# Editing a nanobody against a DUF5615 domain-containing protein

The target was a DUF5615 domain-containing protein from Alphaproteobacteria.

Target sequence: MRFLIDECLSPSLVGLAHQNGHDASHVGHLGLGRTPDHLLMPVIIGGDYSFVTNNRRDFLRLYRSVNLHAGLLIILPAAVRAEQLTLFGRAIDAIAAHGGDLTCELLEVDATGAVSISPFPPMPQP

Starting nanobody, numbered sequentially along the chain: EVQLVESGGGVVQPGGSLRLSCAASGFTISTNILYWYRQAAGIERELIARINRRGIANYVDSVKGRFTISRDNSENTMYLQMNSLRAEDTGLYYCAKRDESSPPPDGNIWGQGTLVTVSS

Structure prediction before any mutation:
């Protein structure tokens, strides 16, 4: 997969993704630090990135209007660097078990390390 | 060698239909994520559709309901069925896959494109 790691998360997550055979970049390494979230969306979608953030509220709102994306991954807010590495590792393992793809899906990792994967935006009910 | 070859482009009137093909070699389409992009004159390539490894397809709003991805795993070929074509659909159409020739994967592998012209 191709991950883009939000500025508020540790750049060390890039190395963990690489160790697991994924491409990854950090927002700061792309020179996009301090970019307003809504201006990041064209970069995320145009680059086909699976976006990793701890800002659940803002990015759920932004992704609600996006019908084609490579996945949104939410990591627990306030996690320290070592905890971020653990939670992202759990996310990577869950992605592999899920078929190696998060097309139009939301992955969330909670404080216990439990991973949920669901469609996002939510599917219209028939 | 990994290759993608698009075909099926042409000139069509508004409201018409075309089916594009993307013939793949050097990899198995059913175990890969595949993409359709298009490029209008003077604009960067835009992603318009994707089909994942589970066969689930997703589309941008501008083509949703009009375009359909399908694949034939026995022919190792992906298709884009384009219905109700509009002038703004005019452009060069590319299929793509992720370049996984080295870890980490880097960029996309592109076909050479097939031209679609929608004109009255």
């Amino acid at each position: 997969m191709r991950f883009l790691i939000d500025e508020c998360l540790s750049p060390s997550l890039v190395g963990l993704a690489h160790q697991n055979g994924h491409d990854a970049s950090h927002v700061g390494h792309l020179g996009l630090g301090r970019t307003p979230d809504h201006l990041l969306m064209p970069v995320i979608i145009g680059g086909d990135y699976s976006f990793v953030t701890n800002n659940r509220r803002d990015f759920l709102r932004l992704y609600r209007s996006v019908n084609l994306h490579a996945g949104l991954l939410i990591i627990l807010p306030a996690a320290v660097r070592a905890e971020q590495l653990t939670l992202f590792g759990r996310a990577i393992d869950a992605i592999a078990a899920h078929g190696g793809d998060l097309t139009c899906e939301l992955l969330e990792v909670d404080a216990t390390g439990a991973v949920s994967i669901s469609p996002f935006p939510p599917m219209p009910q028939p | 060698e990994v290759q993608l070859v698009e075909s099926g482009g042409g000139v069509v009137q508004p409201g018409g239909s075309l089916r594009l093909s993307c013939a793949a070699s050097g990899f198995t389409i059913s175990t890969n994520i595949l993409y359709w992009y298009r490029q209008a004159a003077g604009i960067e390539r835009e992603l318009i559709a994707r089909i994942n490894r589970r066969g689930i397809a997703n589309y941008v709003d501008s083509v949703k309901g009009r375009f359909t991805i399908s694949r034939d795993n026995s022919e190792n070929t992906m298709y884009l069925q384009m219905n109700s074509l509009r002038a703004e659909d005019t452009g060069l159409y590319y299929c793509a896959k992720r370049d996984e020739s080295s870890p980490p994967p880097d960029g996309n592998i592109w076909g050479q494109g097939t031209l679609v012209t929608v004109s009255s």

All structures and binding effects described here were predicted by computation rather than measured.

## Trial 1: R53→K

R53, in the binder's CDR2, had no assignable contacts because the starting design could not be placed reliably on the target. Lysine was predicted to be tolerated but brought no gain, so the start remained the running best. The pose stayed uncertain, and keeping the positive charge may explain the neutral result.

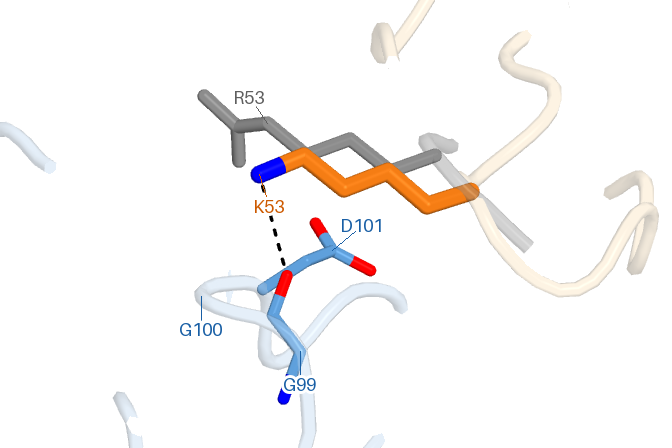
R53→K near target G99, G100 and D101, with the old side chain gray, the new one orange and target residues blue. Only one of the repeated predictions is pictured each time, with dashes for its possible hydrogen bonds; the text follows the consensus of the predictions, so the two can differ.

## Trial 2: R53→E

This edit reversed the charge of the same arginine, whose partners were still unknown. The prediction was damaging, and arginine stayed. No dependable pose emerged, but the contrast with lysine suggested a preference for positive charge.

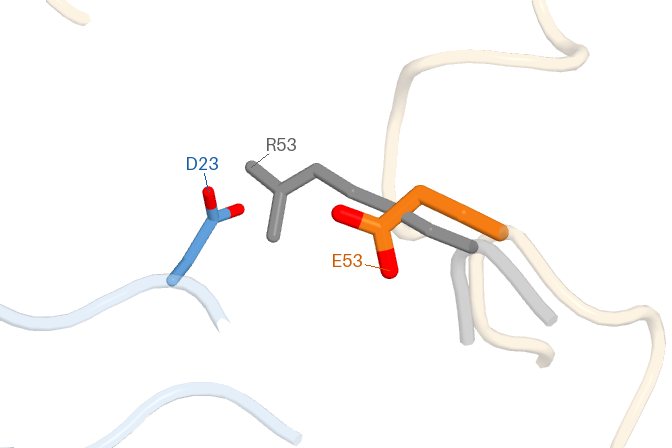
R53→E near target D23, with the old binder laid onto the new pose.

## Trial 3: N58→S

CDR2 residue N58, also without defined contacts, became a smaller polar residue. Serine was predicted to be tolerated, leaving the running best unchanged. The binding mode remained too uncertain to interpret.

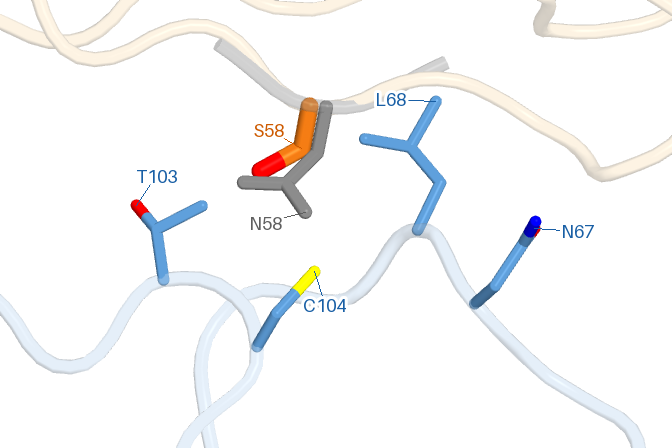
N58→S near target N67, L68, T103 and C104.

## Trial 4: R98→W

In CDR3, a bulky aromatic replaced R98, which had no established partner. The edit was predicted to be damaging and was dropped. Without a reliable pose, lost charge could not be distinguished from added bulk as the cause.

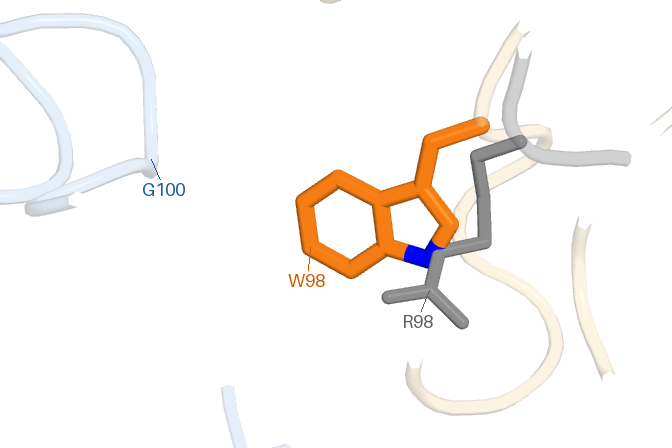
R98→W near target G100, with the old binder laid onto the new pose.

## Trial 5: N58→A

The binder's N58, its contacts still unresolved, was trimmed to alanine. This was predicted to be advantageous and became the running best. The nanobody now adopted a credible pose, with A58 against target L68. A small nonpolar methyl group probably suited that leucine better than asparagine or serine had.

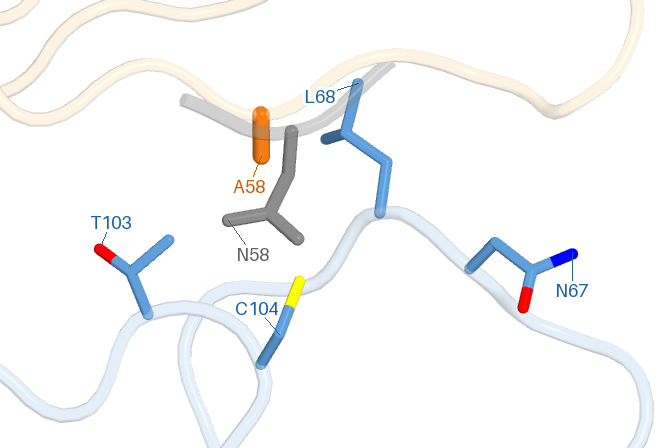
N58→A near target N67, L68, T103 and C104.

## Trial 6: A58→L

The alanine resting on target L68 was enlarged to leucine. The predicted effect was severely damaging, so A58 stayed. The pose became uncertain again, suggesting that the site had little room even for a nonpolar side chain.

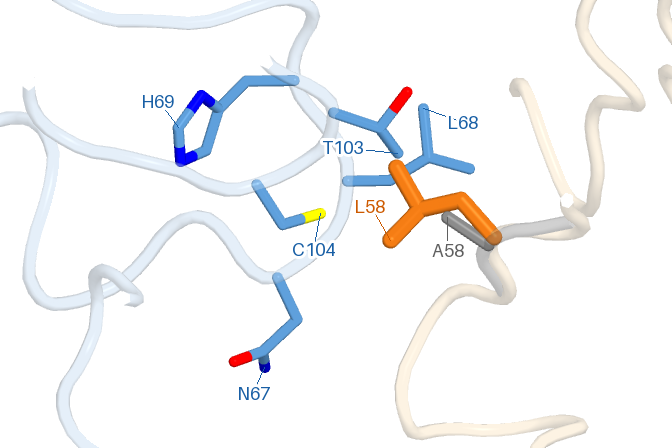
A58→L laid onto the earlier pose, near target N67, L68, H69 and T103.

## Trial 7: A58→G + P103→I

Binder A58 lay against target L68, while P103 in CDR3 had no consistent contact. Together, glycine and isoleucine were predicted to be advantageous, and both entered the running best.

In a shifted pose, G58 only grazed target L68 and T103, and I103 brushed target S25, L30 and Y49. Binder R54 settled against target G100. Binder R98 left the like-charged target R2 and hydrogen-bonded to the target backbone at I45 and G46, while binder D61 lost its hydrogen bond to target N67. The gain may have come from this repositioning, but neither edit could be credited alone.

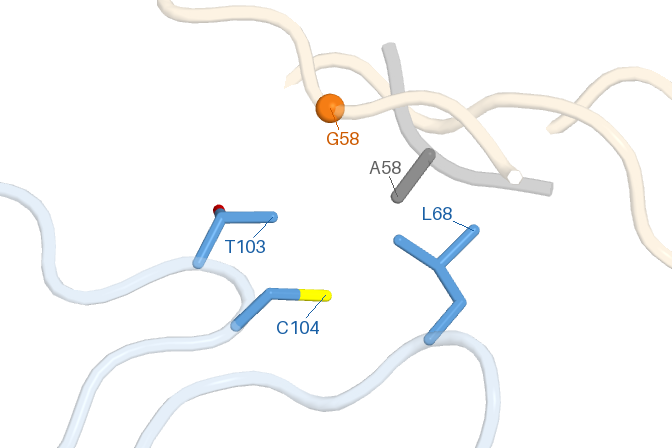
A58→G near target L68, T103 and C104.

## Trial 8: R53→I

In the running best, R53 formed a salt bridge with target D23 while lying near the positive target R2. Isoleucine was predicted to be damaging and was not kept. It touched target G99 in a shifted pose, and despite new packing elsewhere, binder R54 and R98 lost hydrogen bonds to the target backbone. The salt bridge apparently outweighed the nearby repulsion, consistent with the lysine and glutamate results.

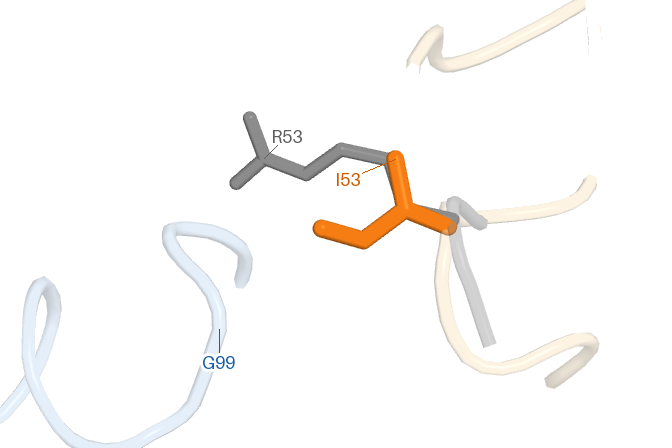
R53→I near target G99, with the old binder laid onto the new pose.

## Trial 9: E100→Y

E100 in CDR3 made a salt bridge with target R2. Replacing it with tyrosine was damaging in the prediction, so glutamate stayed. The ring lay against target G47, and binder R54 and R98 again lost hydrogen bonds to the target backbone. Packing on a glycine was probably a poor exchange for a charge pair.

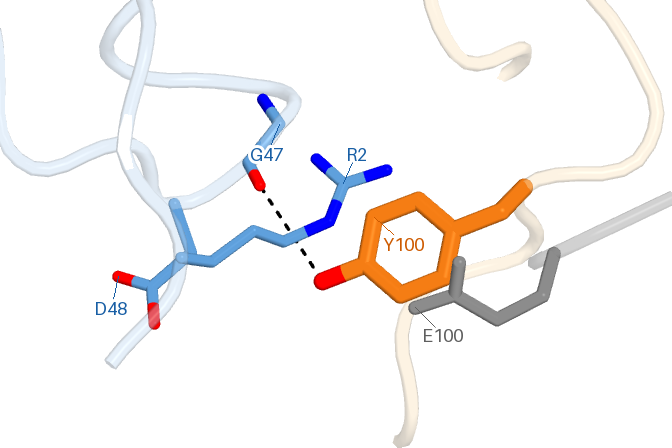
E100→Y near target R2, G47 and D48.

## Trial 10: R50→I + I56→Y

In CDR2, R50 formed salt bridges with target D48 and D101, touched target L68 and hydrogen-bonded to target T103. Binder I56 rested on target D101. The paired edits were predicted to be severely damaging, and both were discarded. No reliable pose remained. Losing arginine's polar network was a plausible cause, although the larger tyrosine could also have contributed.

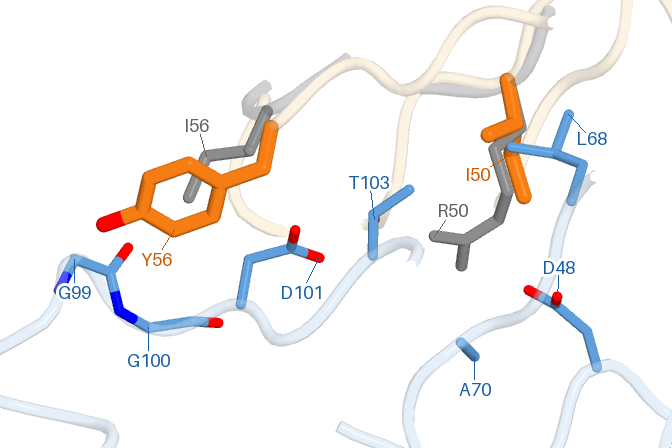
R50→I + I56→Y laid onto the earlier pose, near target D48, L68, D101 and T103.

## Trial 11: I33→T

I33 in CDR1 placed a hydrocarbon side chain against target D48. Threonine was predicted to be advantageous and joined the running best. It kept that contact, and binder R54 gained a hydrogen bond to the backbone of target G100, although binder Y35 and V60 lost contact with target D48 and L68, respectively. A polar neighbor probably suited the aspartate better.

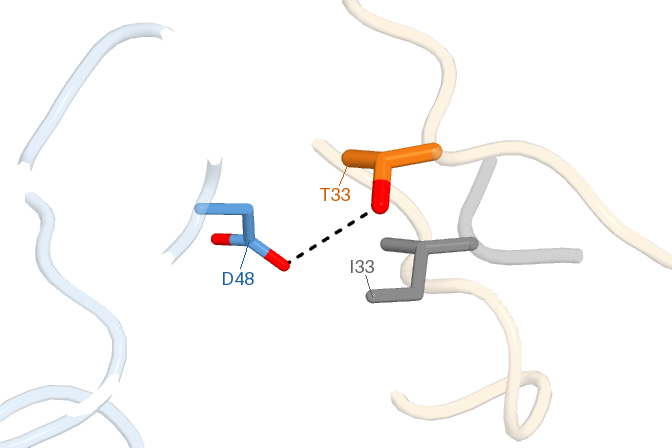
I33→T beside target D48.

## Trial 12: T33→R

The new threonine, still touching target D48, was changed to arginine. The prediction was advantageous, and R33 was carried forward. It formed a salt bridge with target D48 and packed against both that residue and target R2. Binder P105 gained contact with target Y49, and binder R53 no longer sat close to target R2. Pairing with the aspartate likely outweighed R33's own proximity to that positive charge.

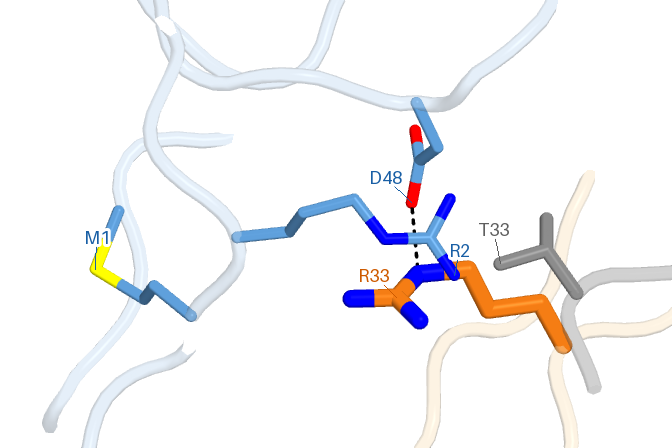
T33→R near target M1, R2 and D48.

## Trial 13: A57→T

A57 in CDR2 made only glancing contact with target T103. Threonine was predicted to be tolerated, and the running best kept alanine. The contact remained marginal, which probably explained why the extra atoms mattered little.

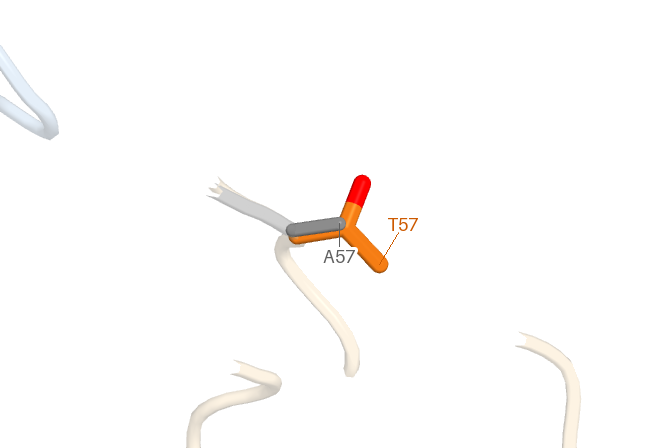
A57→T, with no target residue close enough to be drawn.

## Trial 14: P104→G

P104 in CDR3 nestled against target L30, V43 and Y49. Glycine was predicted to be strongly damaging and was rejected. It merely skimmed target G46 and G47, while neighboring binder P105 lost its packing on target G47 and Y49. Removing the ring likely cost both hydrophobic contact and loop rigidity.

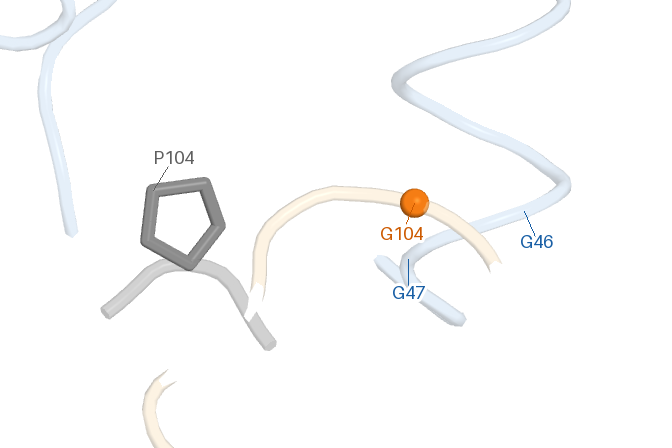
P104→G near target G46 and G47, with the old binder laid onto the new pose.

## Trial 15: P105→Y

The binder's P105 lay against target G47 and Y49. Tyrosine had a severely damaging predicted effect, so proline stayed. In a shifted pose, Y105 touched target M1 and D23 and hydrogen-bonded to the M1 backbone, but binder R33 lost its salt bridge with target D48. The larger ring probably could not fit proline's site, and its new contacts did not compensate.

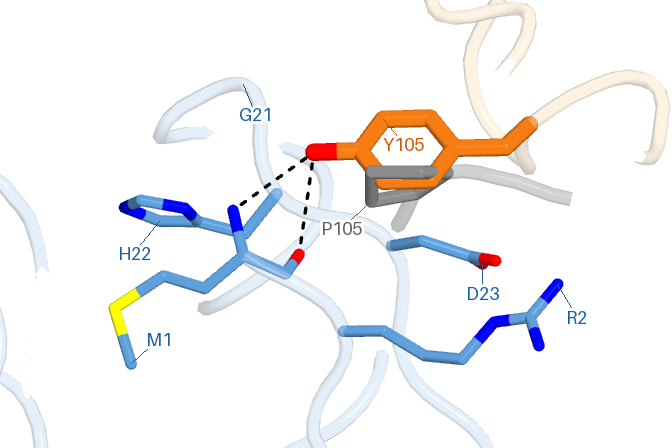
P105→Y near target M1, R2 and D23, with the old binder laid onto the new pose.

## Trial 16: N52→R

N52 in CDR2 hydrogen-bonded to target D101. Arginine was predicted to be strongly damaging and was not adopted. It formed salt bridges with target D48 and D101, while binder R54 and P105 lost packing on target G100 and Y49, respectively. These contacts did not readily explain so large a penalty, though crowding near binder R33 and R50 was one possibility.

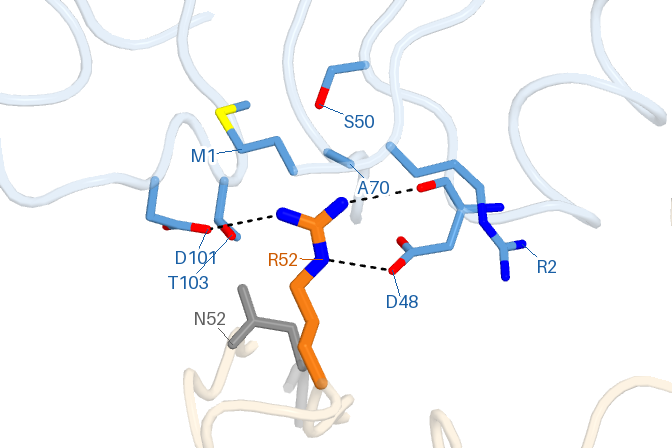
N52→R near target R2, D48, D101 and T103.

## Trial 17: Y59→V

Y59 in CDR2 lightly brushed target N67 and L68. Valine was predicted to be damaging, leaving the running best unchanged. Its backbone hydrogen-bonded to target N67, but the pose shifted and binder R33 traded target D48 for target D101. Tyrosine may have supported the binding geometry indirectly.

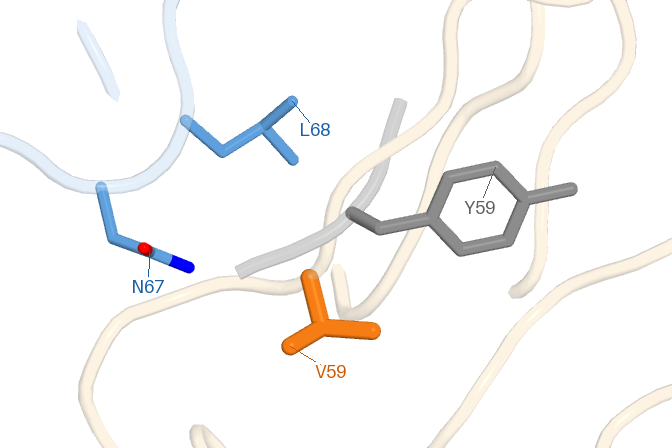
Y59→V near target N67 and L68.

## The final design and what the target wants

The overall best came from trial 12 and carried I33→R + N58→G + P103→I relative to the start. Its predicted binding was far better than the starting design's, with moderate confidence in the modelled interface.

Final sequence: EVQLVESGGGVVQPGGSLRLSCAASGFTISTNRLYWYRQAAGIERELIARINRRGIAGYVDSVKGRFTISRDNSENTMYLQMNSLRAEDTGLYYCAKRDESSIPPDGNIWGQGTLVTVSS

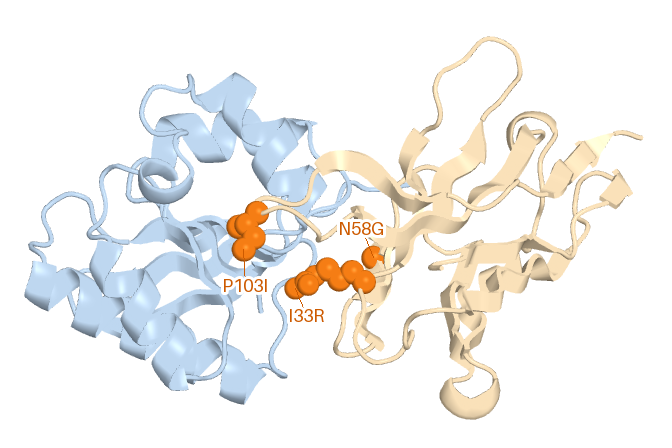
The final complex, with the target pale blue, the binder pale orange and side chains that differ from the start shown as orange spheres.

The predictions favored well-placed charge pairs: binder R33 and R50 with target D48, binder R53 with target D23, and binder E100 with target R2. Target D101 was met by binder I56 and a neutral hydrogen bond from binder N52. Binder R54 and R98 reached the target backbone at G99–G100 and G46, respectively.

They also favored compact packing. Binder P104 and P105 covered the patch around target Y49, while framework residues L47 and V60 met target L68. Binder position 58 did best with alanine, or with glycine alongside I103.

The predictions argued against bulk at binder position 58, replacing the prolines at 104 and 105, trading the interface's charged residues for hydrophobic ones, and adding an arginine at 52, even though it formed new salt bridges.